Designing a minibinder for HPr

The target is a Bacillaceae protein of the phosphotransferase system HPr family.

Target sequence: MEVKESFHIDRNGSHQMINLVQQANQFQSYIVLETNNKVVNCKSLISISAFLVPSENITLKAVGDDAKEAVTTLQRLFK

Starting binder sequence: SSEELAKEFEEILEELEKVLKKSEVYSDEQIKDHIRTVKERFKSMPEYREEIIEILKIALDYLLNN

Here is the predicted structure of the unmutated complex.
């Protein structure tokens, strides 16, 4: 099952990146942030730590049995 | 200053690389790719250098405490 949710985020999202990694690792789904042509694995600390939150729309995508729960929980970090 | 930020960046990145290697969670290739990516961003996005350093510090602190 694939679930997506899109947001507009300003530059100040960097403080949430570690929380994102910690919470994303509690789910079985494959979870990524997508921006234009860039895909960042939300469970990978090194991928997330190299990521700068753009001042544009991003998409949180999860694929797996718990994908809906994952997106519902994680999108709160961006709202 | 720009020189101070560059020095801080190199120091934190070197420490992060050491911790990542010690963790044994990441392959040498994953660590190498991460280091390359972060260096490219630091070079190409000077307006974000302080944010880049802050993210690396947060990641390093997380690894050292977990």
């Amino acid at each position: 099952m694939e679930v997506k949710e899109s947001f507009h985020i300003d530059r100040n999202g960097s403080h949430q990146m570690i929380n994102l990694v910690q919470q994303a690792n509690q789910f079985q789904s494959y979870i990524v942030l997508e921006t234009n042509n860039k895909v960042v694995n939300c469970k990978s600390l090194i991928s997330i730590s190299a990521f700068l939150v753009p001042s544009e729309n991003i998409t949180l995508k999860a694929v797996g049995d718990d994908a809906k729960e994952a997106v519902t929980t994680l999108q709160r970090l961006f709202k | 200053s720009s020189e101070e930020l560059a020095k801080e960046f190199e120091e934190i990145l070197e420490e992060l690389e050491k911790v990542l290697k010690k963790s044994e969670v990441y392959s040498d290739e994953q660590i190498k790719d991460h280091i390359r990516t972060v260096k490219e961003r630091f070079k190409s996005m000077p307006e974000y250098r302080e944010e880049i350093i802050e993210i690396l510090k947060i990641a390093l602190d997380y690894l050292l405490n977990n």

None of these binders has been made or tested, so every structure and effect on binding is a prediction.

Round 1. What does H34W do? It puts a larger aromatic ring in place of His34, in the binder's second helix. The starting design cannot be placed reliably on the target, so the histidine's contacts are unknown.

Result: Predicted binding is essentially unchanged. The binder's placement remains uncertain, and His34 stays.

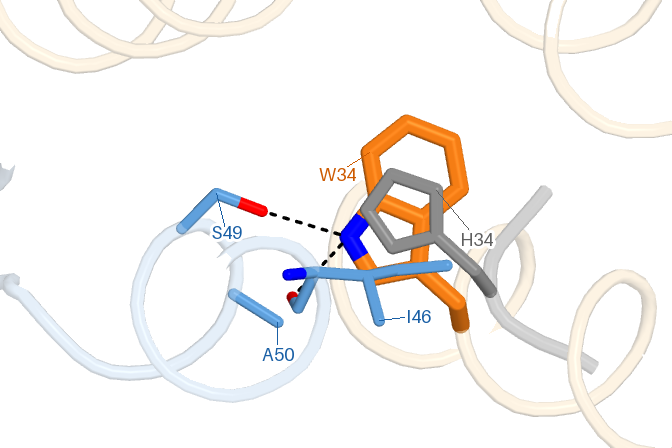
H34W, with the old side chain in gray, the new one in orange, and target Ile46, Ser49 and Ala50 in blue. In every panel, a dashed line is a polar contact in that particular model; only those that persist from model to model count as bonds in the text.

Round 2. How does L56M fare? Leu56, in the binder's third helix, has no established contacts and becomes a more flexible methionine.

Result: The change is predicted to diminish binding and is dropped. There is no dependable model of the complex to explain why.

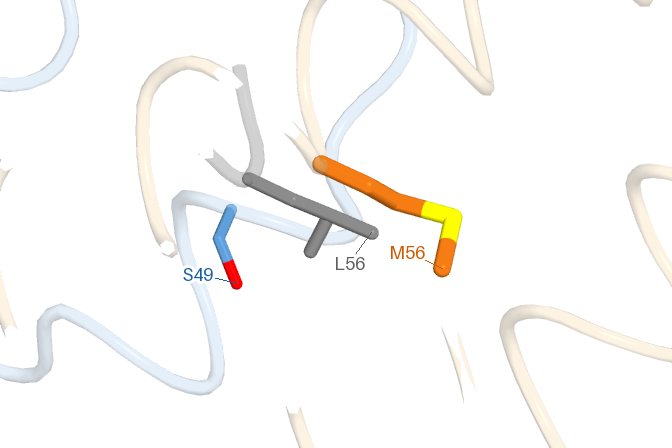
L56M with target Ser49.

Round 3. What happens with L20V+V38L? The pair shortens Leu20 in the binder's first helix and lengthens Val38 in its second. Neither has known target partners.

Result: Together they are predicted to diminish binding. With the binder still unplaced, neither can be singled out, and both are discarded.

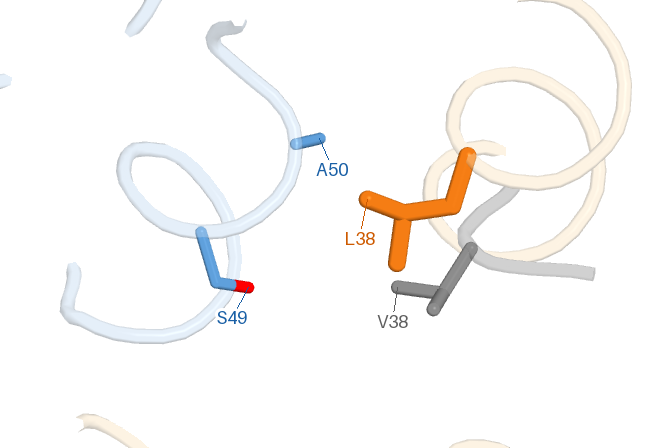
V38L with target Ser49 and Ala50.

Round 4. What about L20I+L63G? Binder Leu20 becomes its isomer, while Leu63 in the third helix loses its side chain. What either leucine touches is unknown.

Result: This pair is predicted to diminish binding too, and yields no trustworthy contacts. Glycine may loosen the helix, but its effect is not separated from that of L20I.

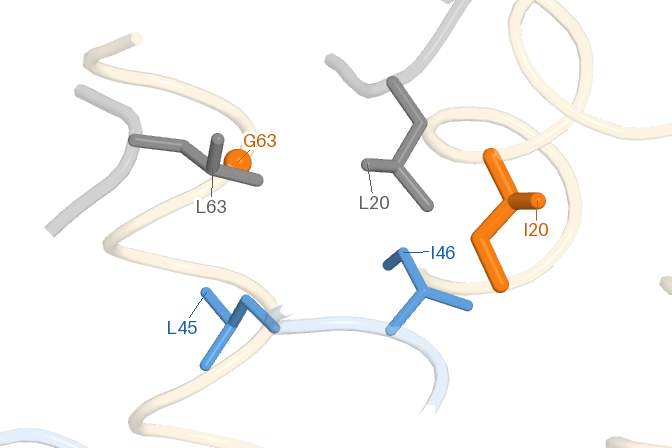
L20I+L63G with target Leu45 and Ile46.

Round 5. What is the effect of I52V? It trims one carbon from Ile52 in the binder's third helix, whose contacts are also undetermined.

Result: The trim is predicted to diminish binding, for reasons the unsettled complex cannot show. The starting sequence remains the best design so far.

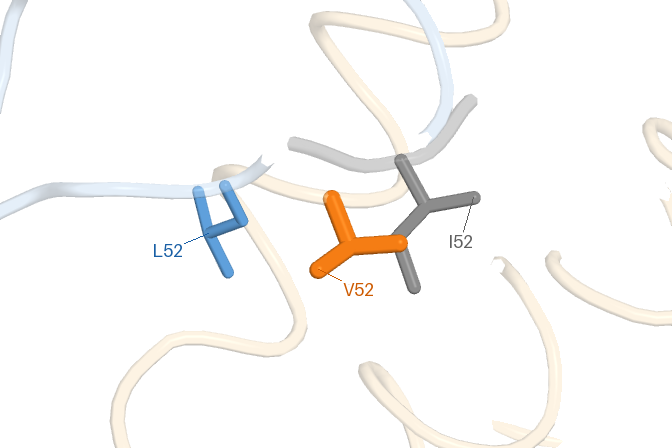
I52V with target Leu52.

Round 6. What does E51F do? Glu51, in the binder's third helix and without established partners, trades its negative charge for an aromatic ring.

Result: The change is predicted to boost binding and is carried forward. The binder now takes a well-defined position, with its Phe51 against target Arg11, Ser14, Leu52, Val53 and Pro54. The ring probably anchors it by covering a partly nonpolar patch where glutamate would be costly to bury.

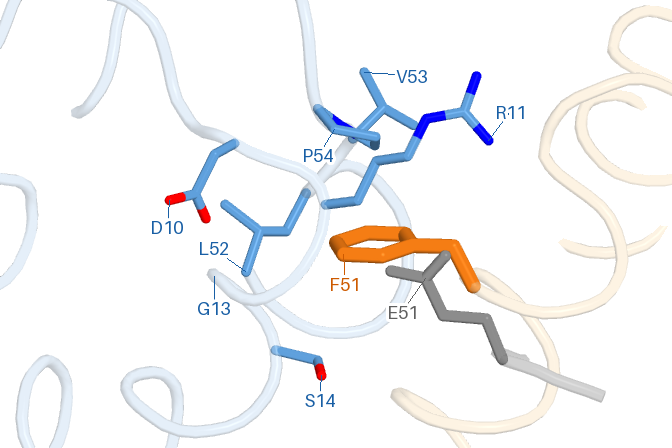
E51F with target Arg11, Ser14, Leu52, Val53, Pro54 and their neighbors.

Round 7. How does Y26I+E54S fare? In the best design so far, binder Tyr26 reaches from a loop to rest on target Ile46. Binder Glu54, in the third helix, only grazes target Ser14 and His15.

Result: The pair is predicted to diminish binding sharply and is dropped. The binder no longer has a reliable position. Isoleucine may be unable to cover target Ile46 as the tyrosine ring does, though this round cannot separate the two changes.

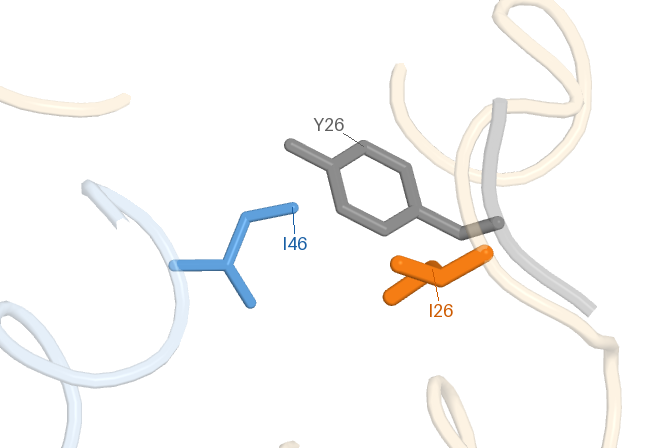
Y26I with target Ile46.

Round 8. What happens with V38K? Binder Val38, which sits against target Ala50, becomes a long, positively charged lysine.

Result: Lysine is predicted to diminish binding greatly, and the arrangement of the complex becomes uncertain. A compact nonpolar side chain probably suits the alanine's methyl group better than a charge that needs water. Val38 stays.

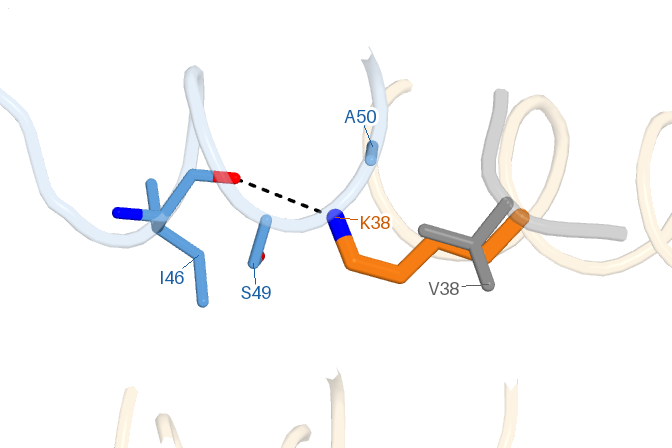
V38K with target Ile46, Ser49 and Ala50.

Round 9. What is the effect of A59L? Ala59, in the binder's third helix, touches target Leu45 and is replaced by a larger nonpolar residue.

Result: Leucine is predicted to boost binding, and A59L joins E51F. It still meets target Leu45, plausibly filling the space more fully. Elsewhere, binder His34 turns its packing contact with target Ser49 into a hydrogen bond, which may also help, while binder Leu63 loses touch with target Leu45.

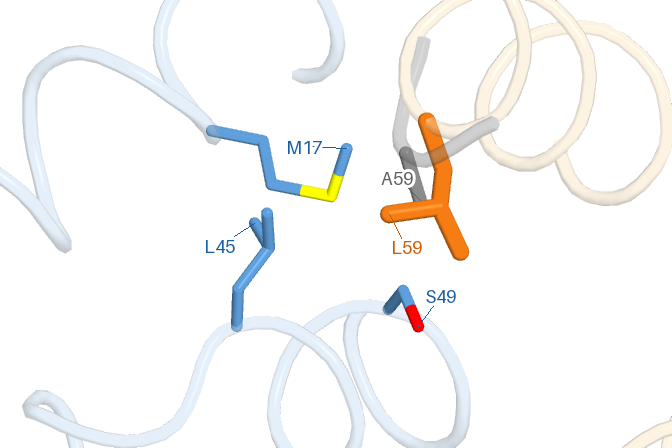
A59L with target Met17, Leu45 and Ser49.

Round 10. What does V38K do now that the binder carries Leu59? Its Val38 still lies against target Ala50.

Result: The change is again predicted to diminish binding greatly and is discarded. The lysine forms hydrogen bonds to target Ser49 and the backbone of target Ile46, and binder Leu59 gains a contact with that isoleucine. However, binder His34 loses its bonds to the same two partners, and binder Thr37 leaves target Ala50. The lysine seems to displace existing interactions while bringing charge onto a largely nonpolar surface.

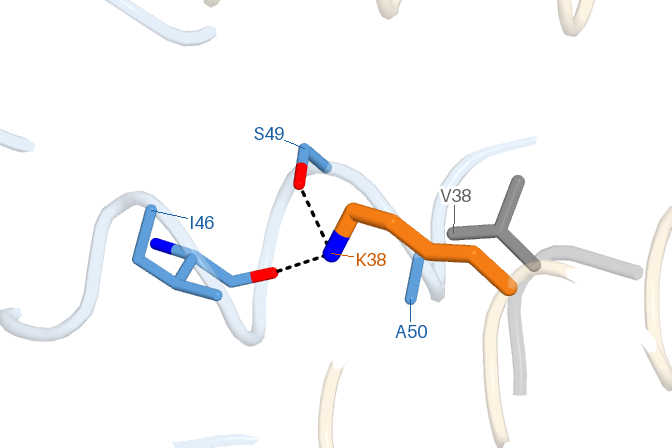
V38K with target Ile46, Ser49 and Ala50.

Round 11. How does R41I fare? Arg41, in the binder's second helix, lies on target Phe51 and hydrogen-bonds to the backbone of target Ala50 and Phe51. It also sits near the like charge of target Lys38.

Result: Isoleucine is predicted to diminish binding steeply, leaving no dependable placement. Losing the backbone bonds probably costs more than relieving any repulsion saves, so Arg41 stays.

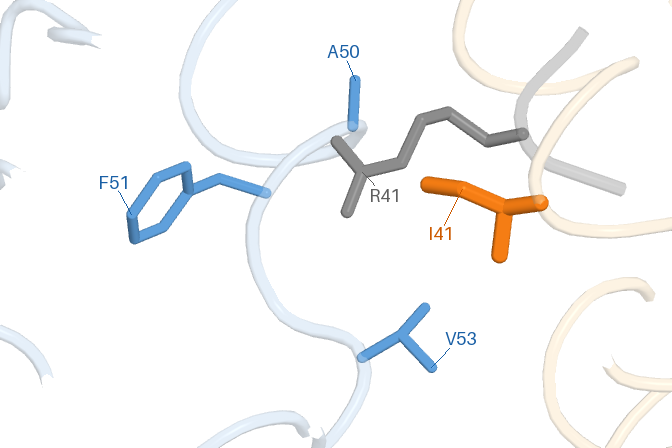
R41I with target Ala50, Phe51 and Val53.

Round 12. What about E54Y? Binder Glu54, in slight contact with target Ser14 and His15, becomes a bulky tyrosine.

Result: This change is predicted to diminish binding strongly and is dropped. Tyrosine only brushes the same two residues. Meanwhile, target Arg11 loses a backbone hydrogen bond with binder Glu47 and its packing with binder Tyr48, and binder Phe51 parts from target Leu52. The added bulk appears to disturb the neighboring anchor without gaining a hold of its own.

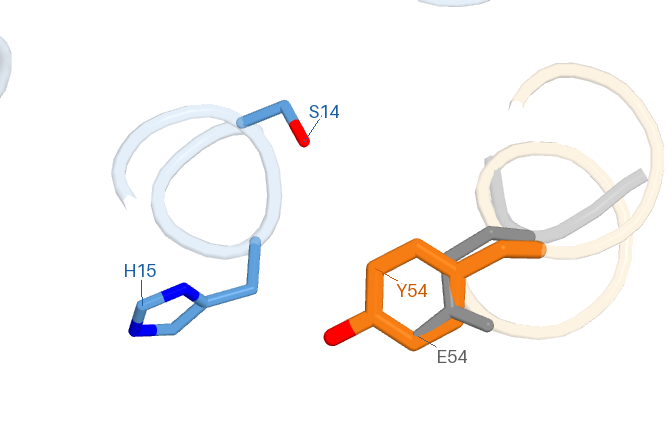
E54Y with target Ser14 and His15.

Round 13. What happens with H34A? Binder His34 rests on target Ile46 and Ala50 and hydrogen-bonds to the target at Ser49 and the Ile46 backbone. Alanine has a methyl group as its side chain.

Result: Removing the ring is predicted to diminish binding greatly, and the binder can no longer be located with confidence. Alanine presumably replaces neither the packing nor the hydrogen bonds. His34 is retained.

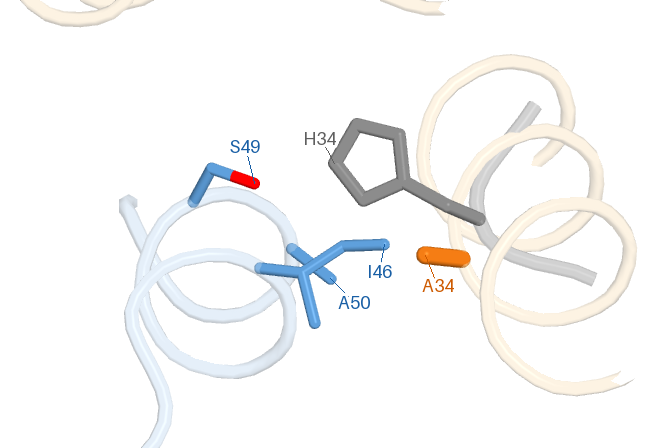
H34A with target Ile46, Ser49 and Ala50.

Round 14. What is the effect of L20M? Binder Leu20, which touches target Ile46, becomes an unbranched methionine.

Result: Methionine is predicted to diminish binding and is not kept. It preserves the contact with target Ile46, which binder Leu59 now also reaches, but the hydrogen bond from binder His34 to target Ser49 disappears. That loss may outweigh the extra packing.

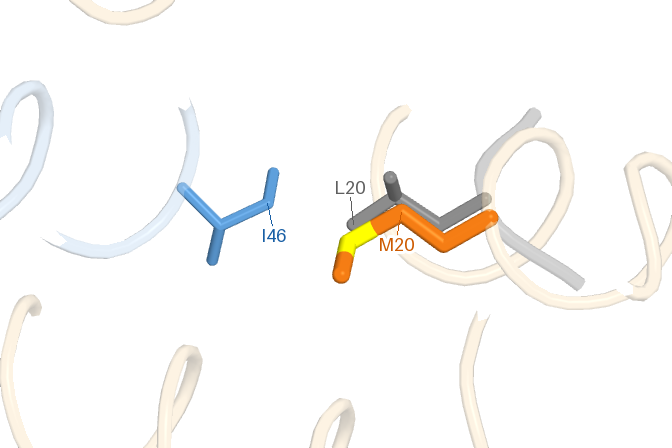
L20M with target Ile46.

Round 15. How does T37I+E54S fare? Thr37, in the binder's second helix, lies against target Ala50 and Phe51, while binder Glu54 skims target Ser14 and His15.

Result: The pair is predicted to boost binding, and both changes enter the best design so far. Binder Ile37 keeps threonine's partners, and binder Ser54 hydrogen-bonds to target Ser14. Binder Phe51 also reaches target Ile9, and binder Ile55 meets target Leu52, although binder His34 gives up its bond to the backbone of target Ile46.

Isoleucine plausibly matches its nonpolar neighbors better, and serine may fit where larger residues cannot, but neither is tried alone. The presence of E54S here suggests that Y26I was the trouble in round 7, though the surrounding sequence differs.

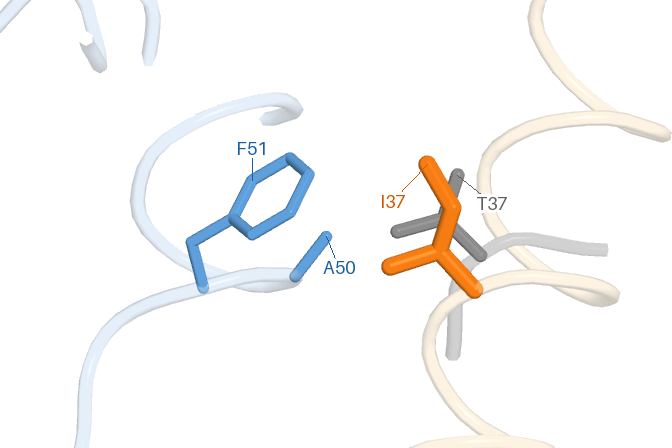
T37I with target Ala50 and Phe51.

Round 16. What does Y48M+L59R do? Tyr48, in a binder loop, leans on target Arg11 and Pro54, and binder Leu59 touches target Leu45.

Result: These changes are predicted to diminish binding sharply, with no settled complex, and both are discarded. Arginine's charge is probably unwelcome beside target Leu45, and methionine lacks tyrosine's flat packing surface. Either or both could be responsible.

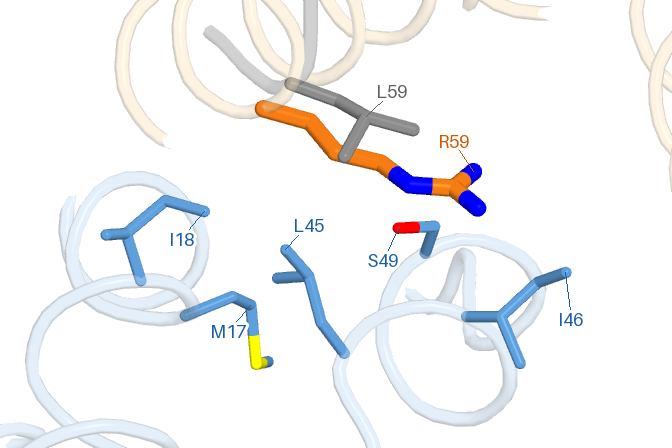
L59R with target Met17, Ile18, Leu45, Ile46 and Ser49.

Round 17. What about H34N? Binder His34 now contacts target Ile46 and Ala50 and hydrogen-bonds to target Ser49. Asparagine is smaller and also polar.

Result: Asparagine is predicted to diminish binding greatly and leaves the binder's position unresolved, so His34 stays. The ability to hydrogen-bond seems insufficient without the reach and shape of the histidine ring.

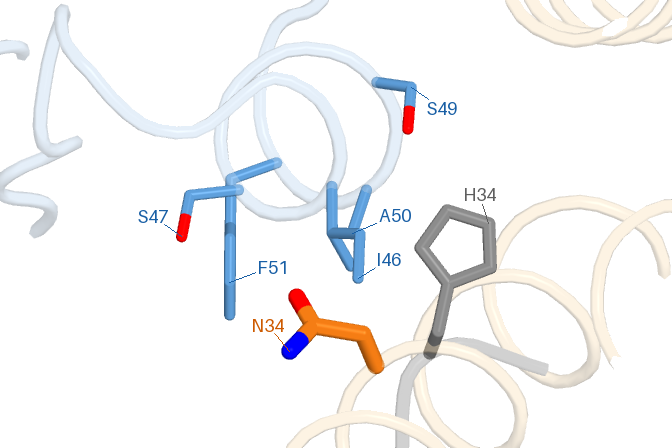
H34N with target Ile46, Ser47, Ser49, Ala50 and Phe51.

Round 18. What happens with R41M? Binder Arg41 now lies across target Phe51 and Val53 and hydrogen-bonds to that phenylalanine's backbone. Methionine offers a long, uncharged chain.

Result: The swap is predicted to diminish binding strongly, gives no reliable complex and is dropped. As with isoleucine, a nonpolar chain apparently cannot stand in for arginine's hydrogen-bonding tip.

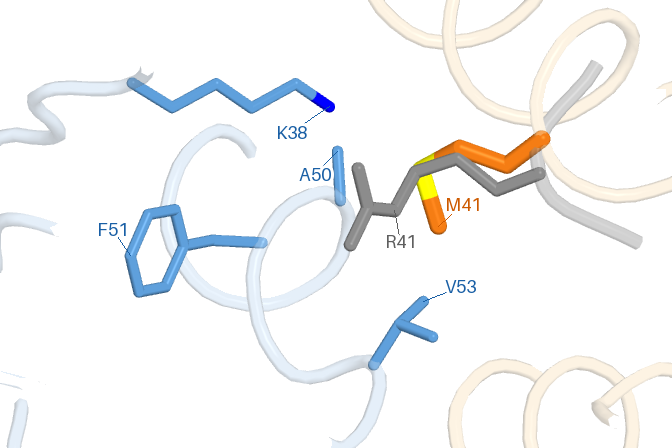
R41M with target Lys38, Ala50, Phe51 and Val53.

The best design overall comes from round 15 and carries T37I+E51F+E54S+A59L. Together, these changes are predicted to boost binding greatly over the start.

Final binder sequence: SSEELAKEFEEILEELEKVLKKSEVYSDEQIKDHIRIVKERFKSMPEYREFIISILKILLDYLLNN

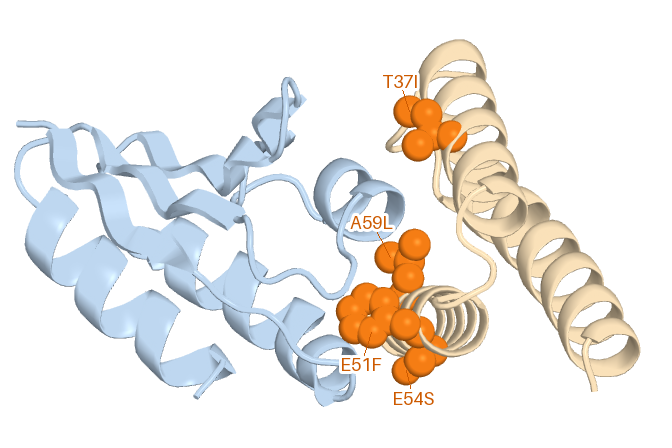
The final complex, with the target in pale blue, the binder in pale orange, and side chains that differ from the start as orange spheres.

The predictions favor a binder that covers this target's nonpolar patches and adds well-placed hydrogen bonds. An aromatic ring at binder position 51 appears to be the anchor, lying between the target stretches Ile9 to Ser14 and Leu52 to Pro54. Binder Met45, Glu47 and Tyr48 support it from a loop. At binder position 54, a small polar serine reaches target Ser14, though its predicted benefit is seen only together with T37I.

On the binder's second helix, the predictions favor histidine at 34, for packing and a bond to target Ser49, and arginine at 41, for a bond to the target backbone. Nonpolar Ile37 and Val38 between them cover target Ala50. Leucine is preferred to alanine at binder position 59, against target Leu45, and binder Tyr26 covers target Ile46. Binder Ile55, Ile58 and Tyr62 extend the packing over target Met17, Ile18 and Leu45, although no round varies them.

The predictions argue against lysine at binder position 38, a bulky ring at 54, smaller replacements for His34 and nonpolar replacements for Arg41. Less certainly, because the changes come in pairs, they also disfavor a positive charge at 59 and the loss of either loop tyrosine.